The starting design was a 123-residue nanobody (VHH) set against an antitoxin SocA-like Panacea domain-containing protein from Flavobacterium. Every structure here is a computed model, and every binding outcome is a prediction rather than a measurement.

Target: MTINNKYYHEQIDKLGNALVYLIEQMGSLPKTSLLKLVYIIEEKSIEKRSMPFFNLDFEVWKFGPVCQNLYVEFTEEPTILKDYIKKRNTRSGFVFDKVNHFNDDEFSDSDIALMNEIINEFSGANCGDLVEYTHRENSLWYNAAKENGVLELLLSEELPTTNIKIDFTELIKNDSSKLDFYNEHKEFLSFVSSLKH

Starting binder: EVQLLESGGGEVQPGGSLRLSCAASGFTFSDYSLSWYRQAPGKQREWVSVISKKGKTFYAESVKGRFTISRDNAKNTLYLQMSSLRAEDTAVYYCVRPGPPSSDDDYDGNDYWGQGTLVTVKP

Folding the sequences together gives this model.
């Protein structure tokens, strides 16, 4: 259980129900769309609220930021997310359907408002539109790839993946109050994680 | 048919060195960037290094300064010179060539991977 070994139950339940919510509101979604929407929710949460939504880690890959544990979960048969989503074959790859209805136990009103904002903004976007969004000039992905000298190789699809981490604090580093709030919240989440592992 | 065959793996003591090779066939070798990846037991695959078709090299932070990627276009061979090996470097090492562009609905799975060669660094 790759993702279960890193994450605690409430974090998994929030992630699973967010995926259910996305599918309820947007219809069945392919792997790449889910991976990008999860990233965009995390990015926007930190940008707008100075706090993580899922508290996931993302790497710089050729098709945008990716949580590797989530990529593995979607590429293989879902295990820890099996109670939330199921994989279905199509001619162009796989899509995911919900298994249950959205449960909001792990969601604040602000969480739901943020998800609704993102769903509305990316209504009708395909995988390519979402990838292009994450590749935009001065995005976290773009700047990390450029600083590490691999931007051209990633954009030309010559390098599949890297282990370069997305640093979300770059979104808020110029506001010490936002950065302090973010760091305090991350410390709290780390403490909660240590009690539940 | 695209073929990538890794060799040169084996057992080594900490601080030791190994040279991995990847013999390539079925494509014009000099037209492609080539990468090394590795997968440790119980862990996910991770990128190690890439060499561009023009010979420019890039490394993951964990191996920078210890590993050197190179290519010999006349021999259709990719190399990874590993030195100052640590227990953490124990993994199956894979040679990777980029595949065709992804479709709109499936942005993965198109790259070509070798079968891998095992490197074991004793604790």
């Amino acid at each position: 259980m790759t993702i279960n070994n890193k994450y605690y139950h409430e974090q998994i339940d929030k992630l699973g129900n967010a995926l259910v919510y996305l599918i309820e509101q947007m219809g069945s979604l392919p792997k790449t769309s889910l991976l990008k929407l999860v990233y965009i929710i995390e990015e926007k949460s930190i940008e707008k609220r100075s706090m993580p939504f899922f508290n996931l880690d993302f790497e710089v890959w050729k098709f945008g930021p990716v949580c590797q544990n989530l990529y593995v979960e979607f590429t293989e048969e879902p295990t820890i997310l099996k109670d939330y989503i199921k994989k279905r074959n199509t001619r162009s790859g796989f899509v995911f359907d919900k298994v249950n209805h959205f449960n909001d136990d792990e969601f604040s009103d602000s969480d739901i408002a943020l998800m609704n904002e993102i769903i509305n903004e990316f209504s009708g976007a395909n995988c390519g539109d979402l990838v292009e969004y994450t590749h935009r000039e001065n995005s976290l992905w773009y700047n990390a790839a450029k600083e590490n000298g691999v931007l051209e190789l990633l954009l030309s699809e010559e390098l599949p993946t890297t282990n370069i981490k997305i640093d979300f604090t770059e979104l808020i580093k110029n506001d010490s109050s936002k950065l302090d709030f973010y760091n305090e919240h991350k410390e709290f989440l780390s403490f909660v994680s240590s009690l539940k592992h | 048919e695209v073929q990538l065959l890794e060799s040169g793996g084996g057992e080594v003591q900490p601080g030791g060195s190994l040279r991995l090779s990847c013999a390539a066939s079925g494509f014009t070798f000099s037209d492609y960037s080539l990468s090394w990846y590795r997968q440790a037991p119980g862990k996910q695959r991770e990128w190690v290094s890439v060499i561009s078709k023009k010979g420019k090299t890039f490394y993951a932070e964990s191996v920078k300064g210890r590993f050197t990627i190179s290519r010999d276009n006349a021999k259709n061979t990719l190399y990874l010179q590993m030195s100052s090996l640590r227990a953490e470097d124990t993994a199956v090492y894979y040679c990777v060539r980029p595949g065709p562009p992804s479709s709109d609905d499936d942005y993965d799975g198109n790259d070509y991977w070798g079968q891998g060669t095992l490197v074991t660094v004793k604790p």

Residues are numbered sequentially along each chain, not by an antibody scheme. Much of the binder lay along the target loop from Glu158 to Asn163. Binder Ser33, Lys53 and Pro98 gathered around target Glu158, while binder Tyr37, Trp47 and Val50 followed the rest of that stretch. In CDR2, Phe58 rested against target Gly149, Val150 and Leu153. CDR3 placed Tyr107 among target Thr32, Phe63, Cys127 and Val131, and its Asp108 and Asp111 formed salt bridges with target Lys31 and Lys62, respectively.

The first design had leucine in place of Pro98 in CDR3, and the prediction was greatly reduced binding. The proline had rested against target Glu158, but the variant could not be placed reliably on the target. Proline restricts the backbone, so it may have been shaping the base of CDR3.

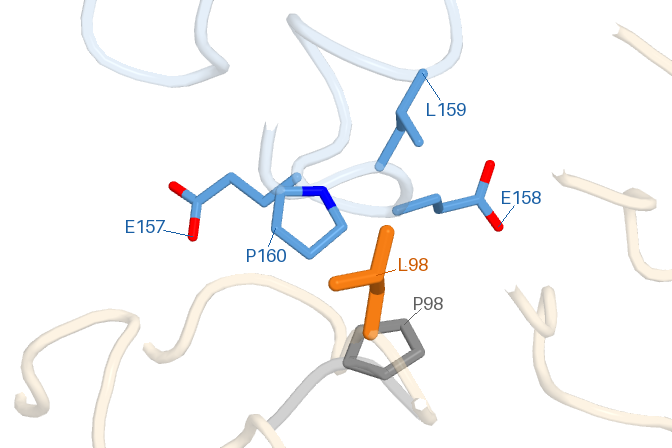
Leucine in place of binder Pro98, overlaid on the earlier pose, with the old side chain gray, the new one orange and target Glu157 to Pro160 blue. Throughout, dashed lines are the polar contacts of just the one model drawn; the text counts only contacts that most of the models share.

With aspartate in place of Ser33 in CDR1, the binder was predicted to bind far less tightly. Serine had hydrogen-bonded to target Glu158, and the variant had no dependable pose. Repulsion between neighboring carboxylates is a likely cause.

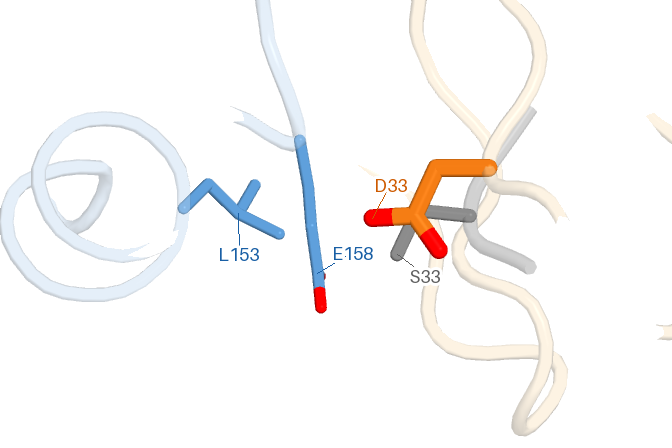
Aspartate in place of binder Ser33, with target Leu153 and Glu158.

With tyrosine in place of Pro98 and tryptophan in place of Asp104, both in CDR3, modeled binding was much worse. Pro98 had touched target Glu158, whereas Asp104 had no consistent partner. No convincing complex emerged. Losing the proline again may have been enough, though the two effects cannot be separated.

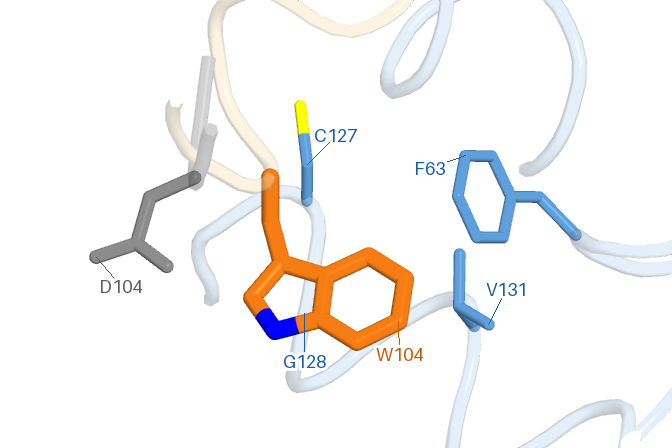
Tryptophan in place of binder Asp104, with target Phe63, Cys127, Gly128 and Val131.

With phenylalanine in place of Tyr107 in CDR3, the predicted association seemed to hold. The ring stayed against target Thr32 and Phe63 but lost Cys127 and Val131, suggesting that the hydroxyl added little here. The starting design remained the best so far.

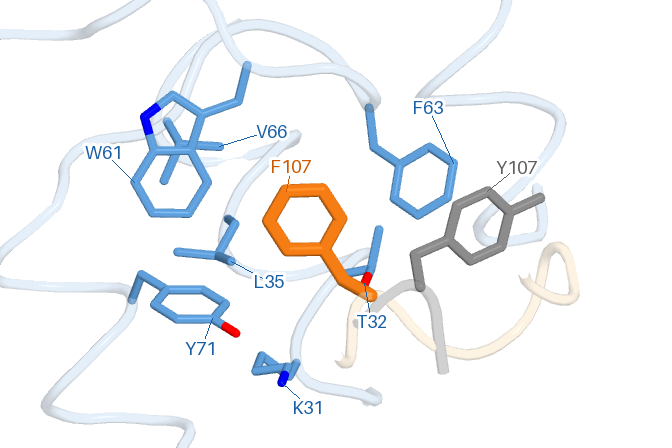
Phenylalanine in place of binder Tyr107, with target residues including Thr32, Trp61 and Phe63.

Tyrosine in place of Phe58 in CDR2 made the nanobody a stronger predicted binder. The ring kept target Leu153 while giving up Gly149 and Val150. Binder Ser33 moved its hydrogen bond to the backbone of target Glu158, and binder Arg45 gained a backbone hydrogen bond to target Asn163. Meanwhile, binder Val50 left target Leu153, and binder Lys53 lost its salt bridge to target Glu158. This mixed exchange does not clearly explain the gain. Tyr58 was carried forward.

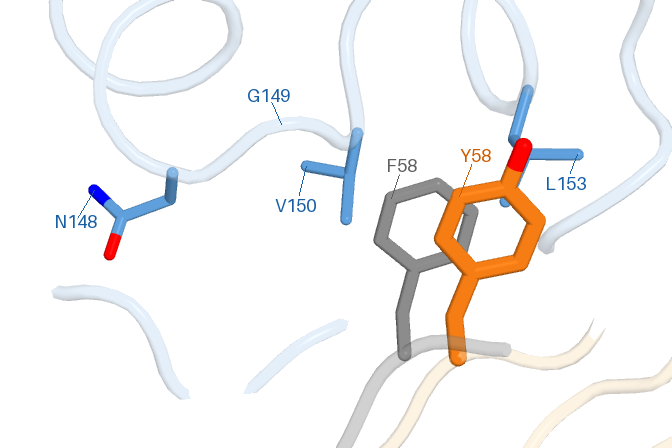
Tyrosine in place of binder Phe58, with target Asn148, Gly149, Val150 and Leu153.

Next came leucine in place of Tyr107, which was predicted to reduce binding relative to the best design so far. Leucine still reached target Phe63, Cys127 and Val131, but no longer Thr32 or Gly128. Binder Tyr58 picked up target Gly149, evidently without making up the difference. A broad, flat ring probably covers the patch around Phe63 better than a branched side chain.

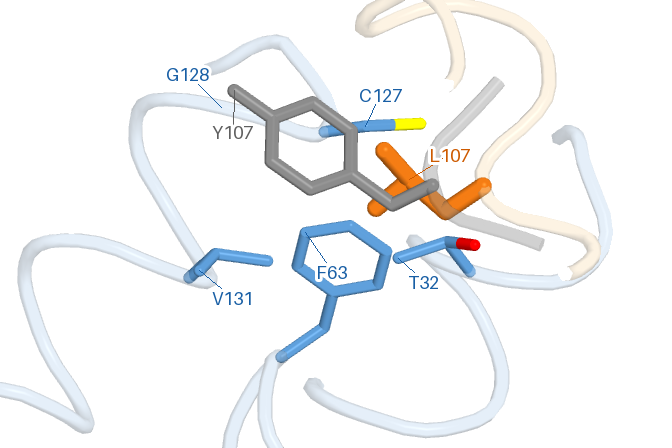
Leucine in place of binder Tyr107, with target Thr32, Phe63, Cys127, Gly128 and Val131.

With tyrosine in place of Gly99 in CDR3, the modeled binder appeared to bind much less tightly. Glycine had made no lasting contact, and the tyrosine only grazed target Lys62. Binder Lys53 regained its salt bridge and binder Pro101 met target Glu157, but binder Ser102 lost both its packing against target Phe63 and its hydrogen bonds to Glu157. CDR3 may need glycine's flexibility or small size to position Ser102.

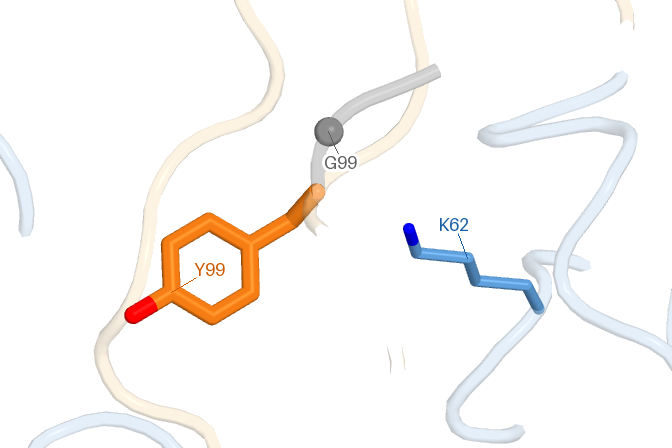
Tyrosine in place of binder Gly99, with target Lys62.

With threonine in place of Ser52 in CDR2, predicted binding was better. Serine had only brushed target Leu153 and Glu158, whereas threonine packed against Glu158. Its extra methyl group plausibly filled a small gap without sacrificing the hydroxyl. Thr52 joined Tyr58 in the best design so far.

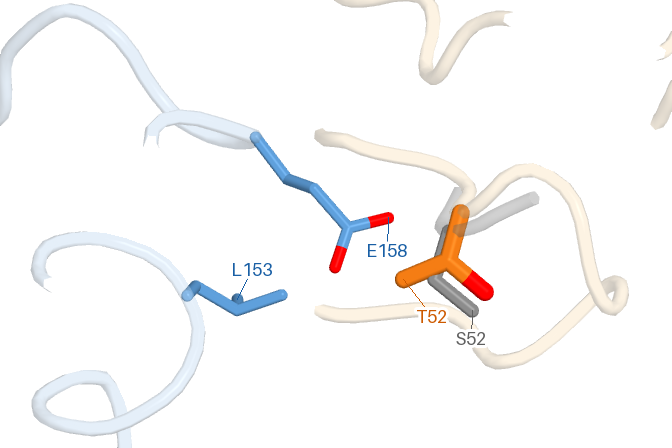
Threonine in place of binder Ser52, with target Leu153 and Glu158.

With tryptophan in place of Tyr58, the computed association deteriorated sharply. The indole kept the contact with target Leu153 and even added a hydrogen bond to the backbone of target Gly149. Those contacts do not account for the loss, although the larger ring may have fitted awkwardly.

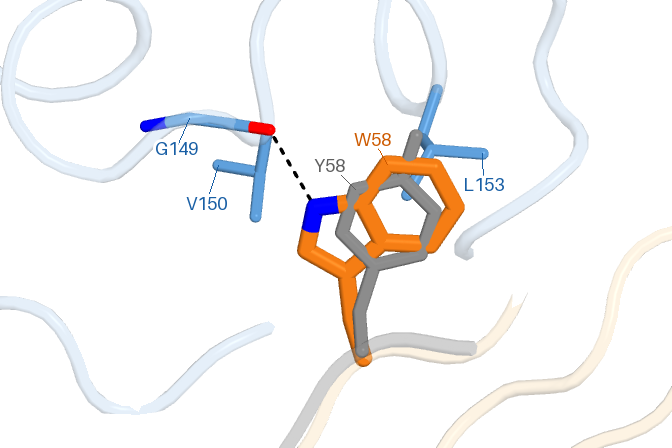
Tryptophan in place of binder Tyr58, with target Gly149, Val150 and Leu153.

Putting phenylalanine back in place of Tyr58 rendered the binder far weaker in the prediction. Both rings lay against target Leu153. The comparison points to the tyrosine hydroxyl, which might suit a partly exposed position, but no specific contact explained its value.

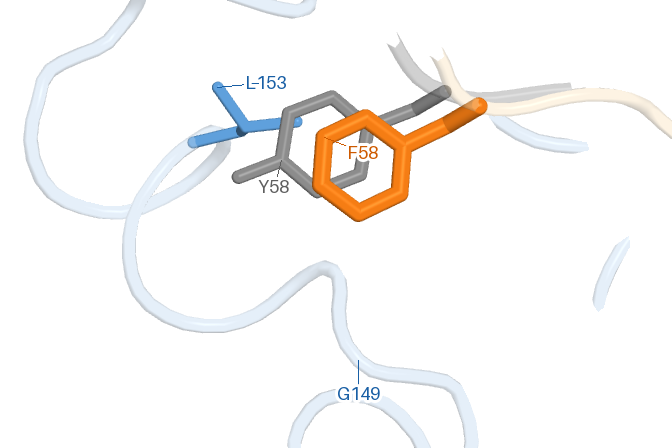
Phenylalanine in place of binder Tyr58, with target Gly149 and Leu153.

For tyrosine in place of Val50 in CDR2, the prediction was a large drop in binding. Valine had touched target Leu159, and tyrosine also reached Leu153 and hydrogen-bonded to Glu158. However, the whole binder shifted. Its CDR3 gained contacts with target Trp61 and Tyr71, while its Ser33 lost target Glu158 and its Arg45 lost target Asn163. The added bulk seems to have pushed it out of register with the target loop.

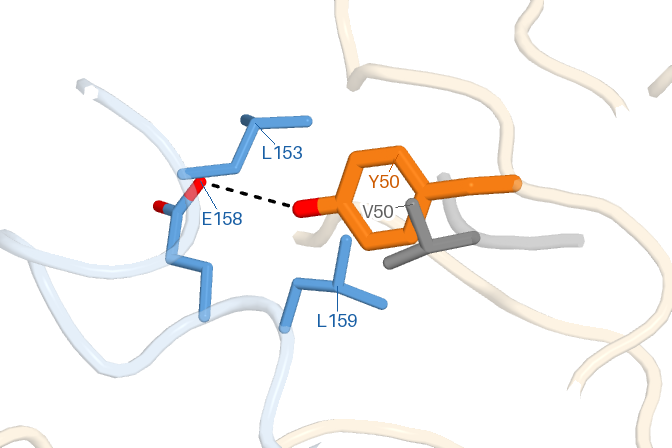
Tyrosine in place of binder Val50, with target Leu153, Glu158 and Leu159.

With threonine in place of Val96 and proline in place of Asp108, both in CDR3, the binder was expected to bind far less tightly. In the best design so far, Val96 only skimmed target Pro160, and Asp108 lay just within reach of target Lys31 and Thr32. The variant's placement was too uncertain to read contacts from. Proline may have distorted CDR3, but either replacement could be responsible.

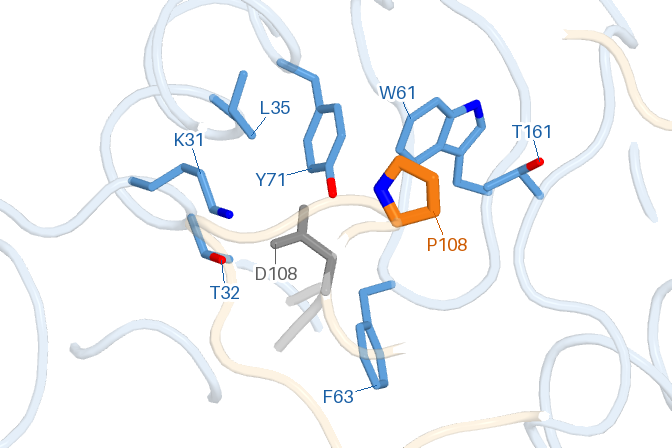
Proline in place of binder Asp108, overlaid on the earlier pose, with target residues including Lys31, Thr32 and Phe63.

With arginine in place of Pro101 and aspartate in place of Gly109, both in CDR3, computed binding was better. Pro101 had hardly reached target Glu157, whereas arginine formed a salt bridge with it and packed along both it and Ser156. Gly109 had lacked a steady partner, whereas aspartate paired with target Lys31 and both packed against and hydrogen-bonded to target Tyr71. Binder Ser33 also returned its hydrogen bond to the side chain of target Glu158. Each new charge met an opposite one, which plausibly explains the gain, though neither can be credited alone. Both were carried forward.

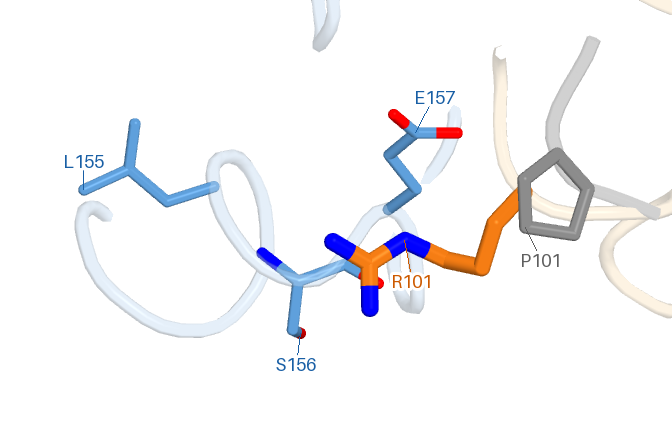
Arginine in place of binder Pro101, with target Leu155, Ser156 and Glu157.

With tyrosine in place of Val50 on this updated background, the predicted association deteriorated severely. Valine had sat against target Leu159, and this time the variant found no trustworthy pose. The new salt bridges apparently could not offset the extra bulk.

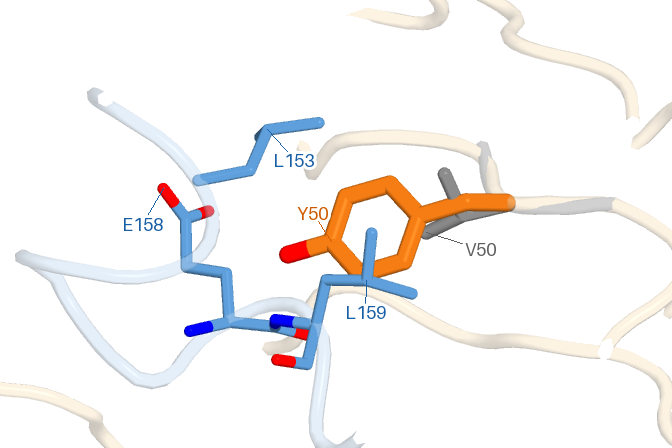
Tyrosine in place of binder Val50, overlaid on the earlier pose, with target Leu153, Glu158 and Leu159.

Phenylalanine in place of Tyr107, together with serine in place of Asp108, weakened predicted binding. The ring kept target Phe63, Gly128 and Val131, but lost its packing against Thr32 and Cys127, and its backbone hydrogen bond to Thr32 disappeared. Binder position 108 only grazed Phe63 either way, and binder Gln44 gained a hydrogen bond to target Gln68. Phenylalanine alone had been tolerated earlier, so the loss could reflect the serine, the changed CDR3 background or both.

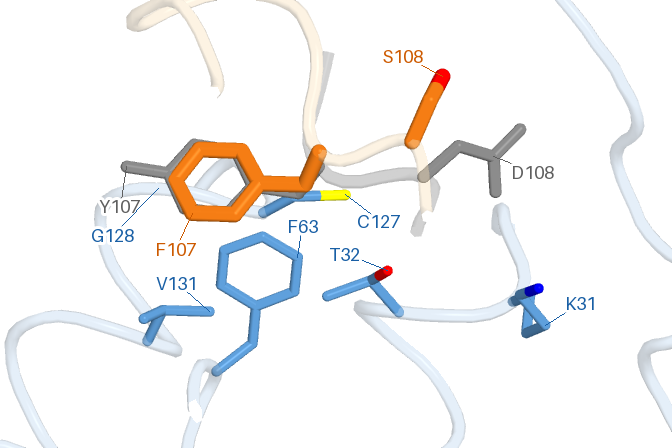
Phenylalanine and serine in place of binder Tyr107 and Asp108, with target residues including Thr32, Phe63 and Cys127.

Another design combined tryptophan in place of Ser35 in CDR1 with tyrosine in place of Val50, and the prediction was much poorer binding. Ser35 had lightly touched target Leu159 and Pro160, and Val50 had packed against Leu159. No reliable complex was obtained. Crowding is plausible, but Tyr50 alone had already been damaging, so this says little about tryptophan.

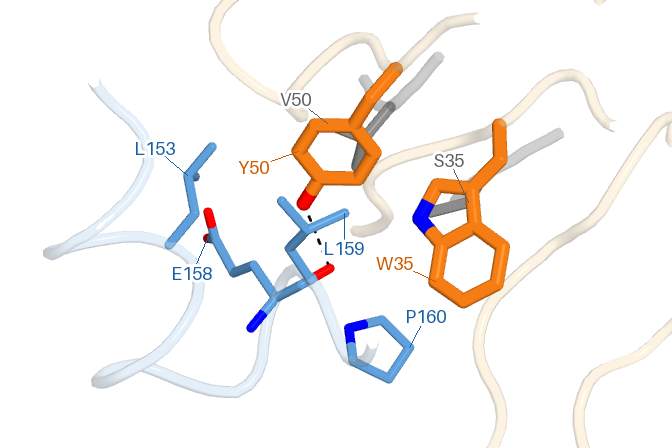
Tryptophan and tyrosine in place of binder Ser35 and Val50, with target Leu153 and Glu158 to Pro160.

With isoleucine in place of Asp108, the binder was predicted to bind about as tightly. Both side chains made only glancing contact with target Phe63. With binder Asp109 engaging target Lys31, the charge at 108 was probably dispensable. The replacement was not kept.

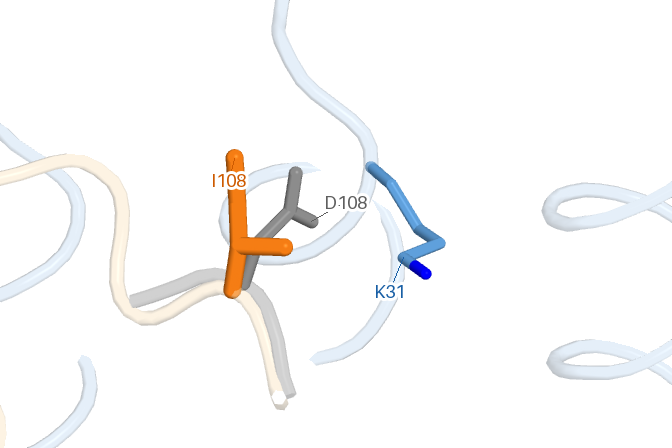
Isoleucine in place of binder Asp108, with target Lys31.

The best design overall carried Thr52, Tyr58, Arg101 and Asp109. It had a confidently modeled interface and was predicted to bind far better than the start.

Final binder: EVQLLESGGGEVQPGGSLRLSCAASGFTFSDYSLSWYRQAPGKQREWVSVITKKGKTYYAESVKGRFTISRDNAKNTLYLQMSSLRAEDTAVYYCVRPGPRSSDDDYDDNDYWGQGTLVTVKP

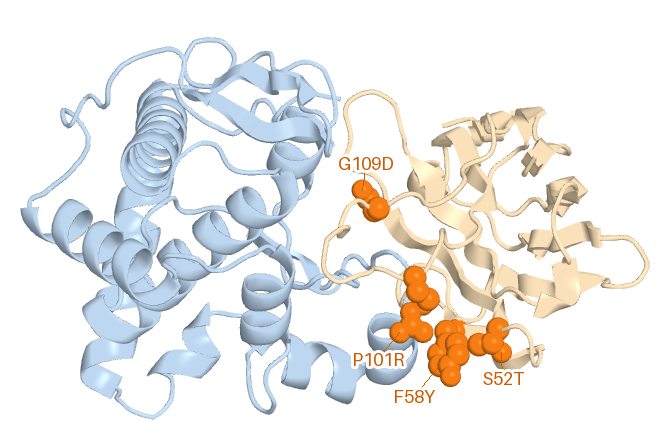
The whole final complex, with the target pale blue, the binder pale orange and the side chains that differ from the start as orange spheres.

For this target, the predictions favor a binder that follows the loop from Glu157 to Asn163 closely. On the binder, that means a small hydrogen-bond donor at Ser33, compact side chains at Val50 and Thr52, and the framework contacts of Tyr37, Arg45 and Trp47, although those framework residues were never varied. Beside target Leu153, binder position 58 favors tyrosine over either phenylalanine or tryptophan.

In CDR3, the predictions favor keeping Pro98 and Gly99, with an aromatic ring at 107, most safely tyrosine, against target Phe63 and its neighbors. They also favor complementary charges, with binder Arg101, Asp109 and Asp111 facing target Glu157, Lys31 and Lys62, respectively. Binder position 108 appears not to need a charge once Asp109 is present. The things to avoid are an acid at binder position 33, bulky replacements at 50, 98 or 99, and extra local contacts that come at the cost of the fit along the target loop.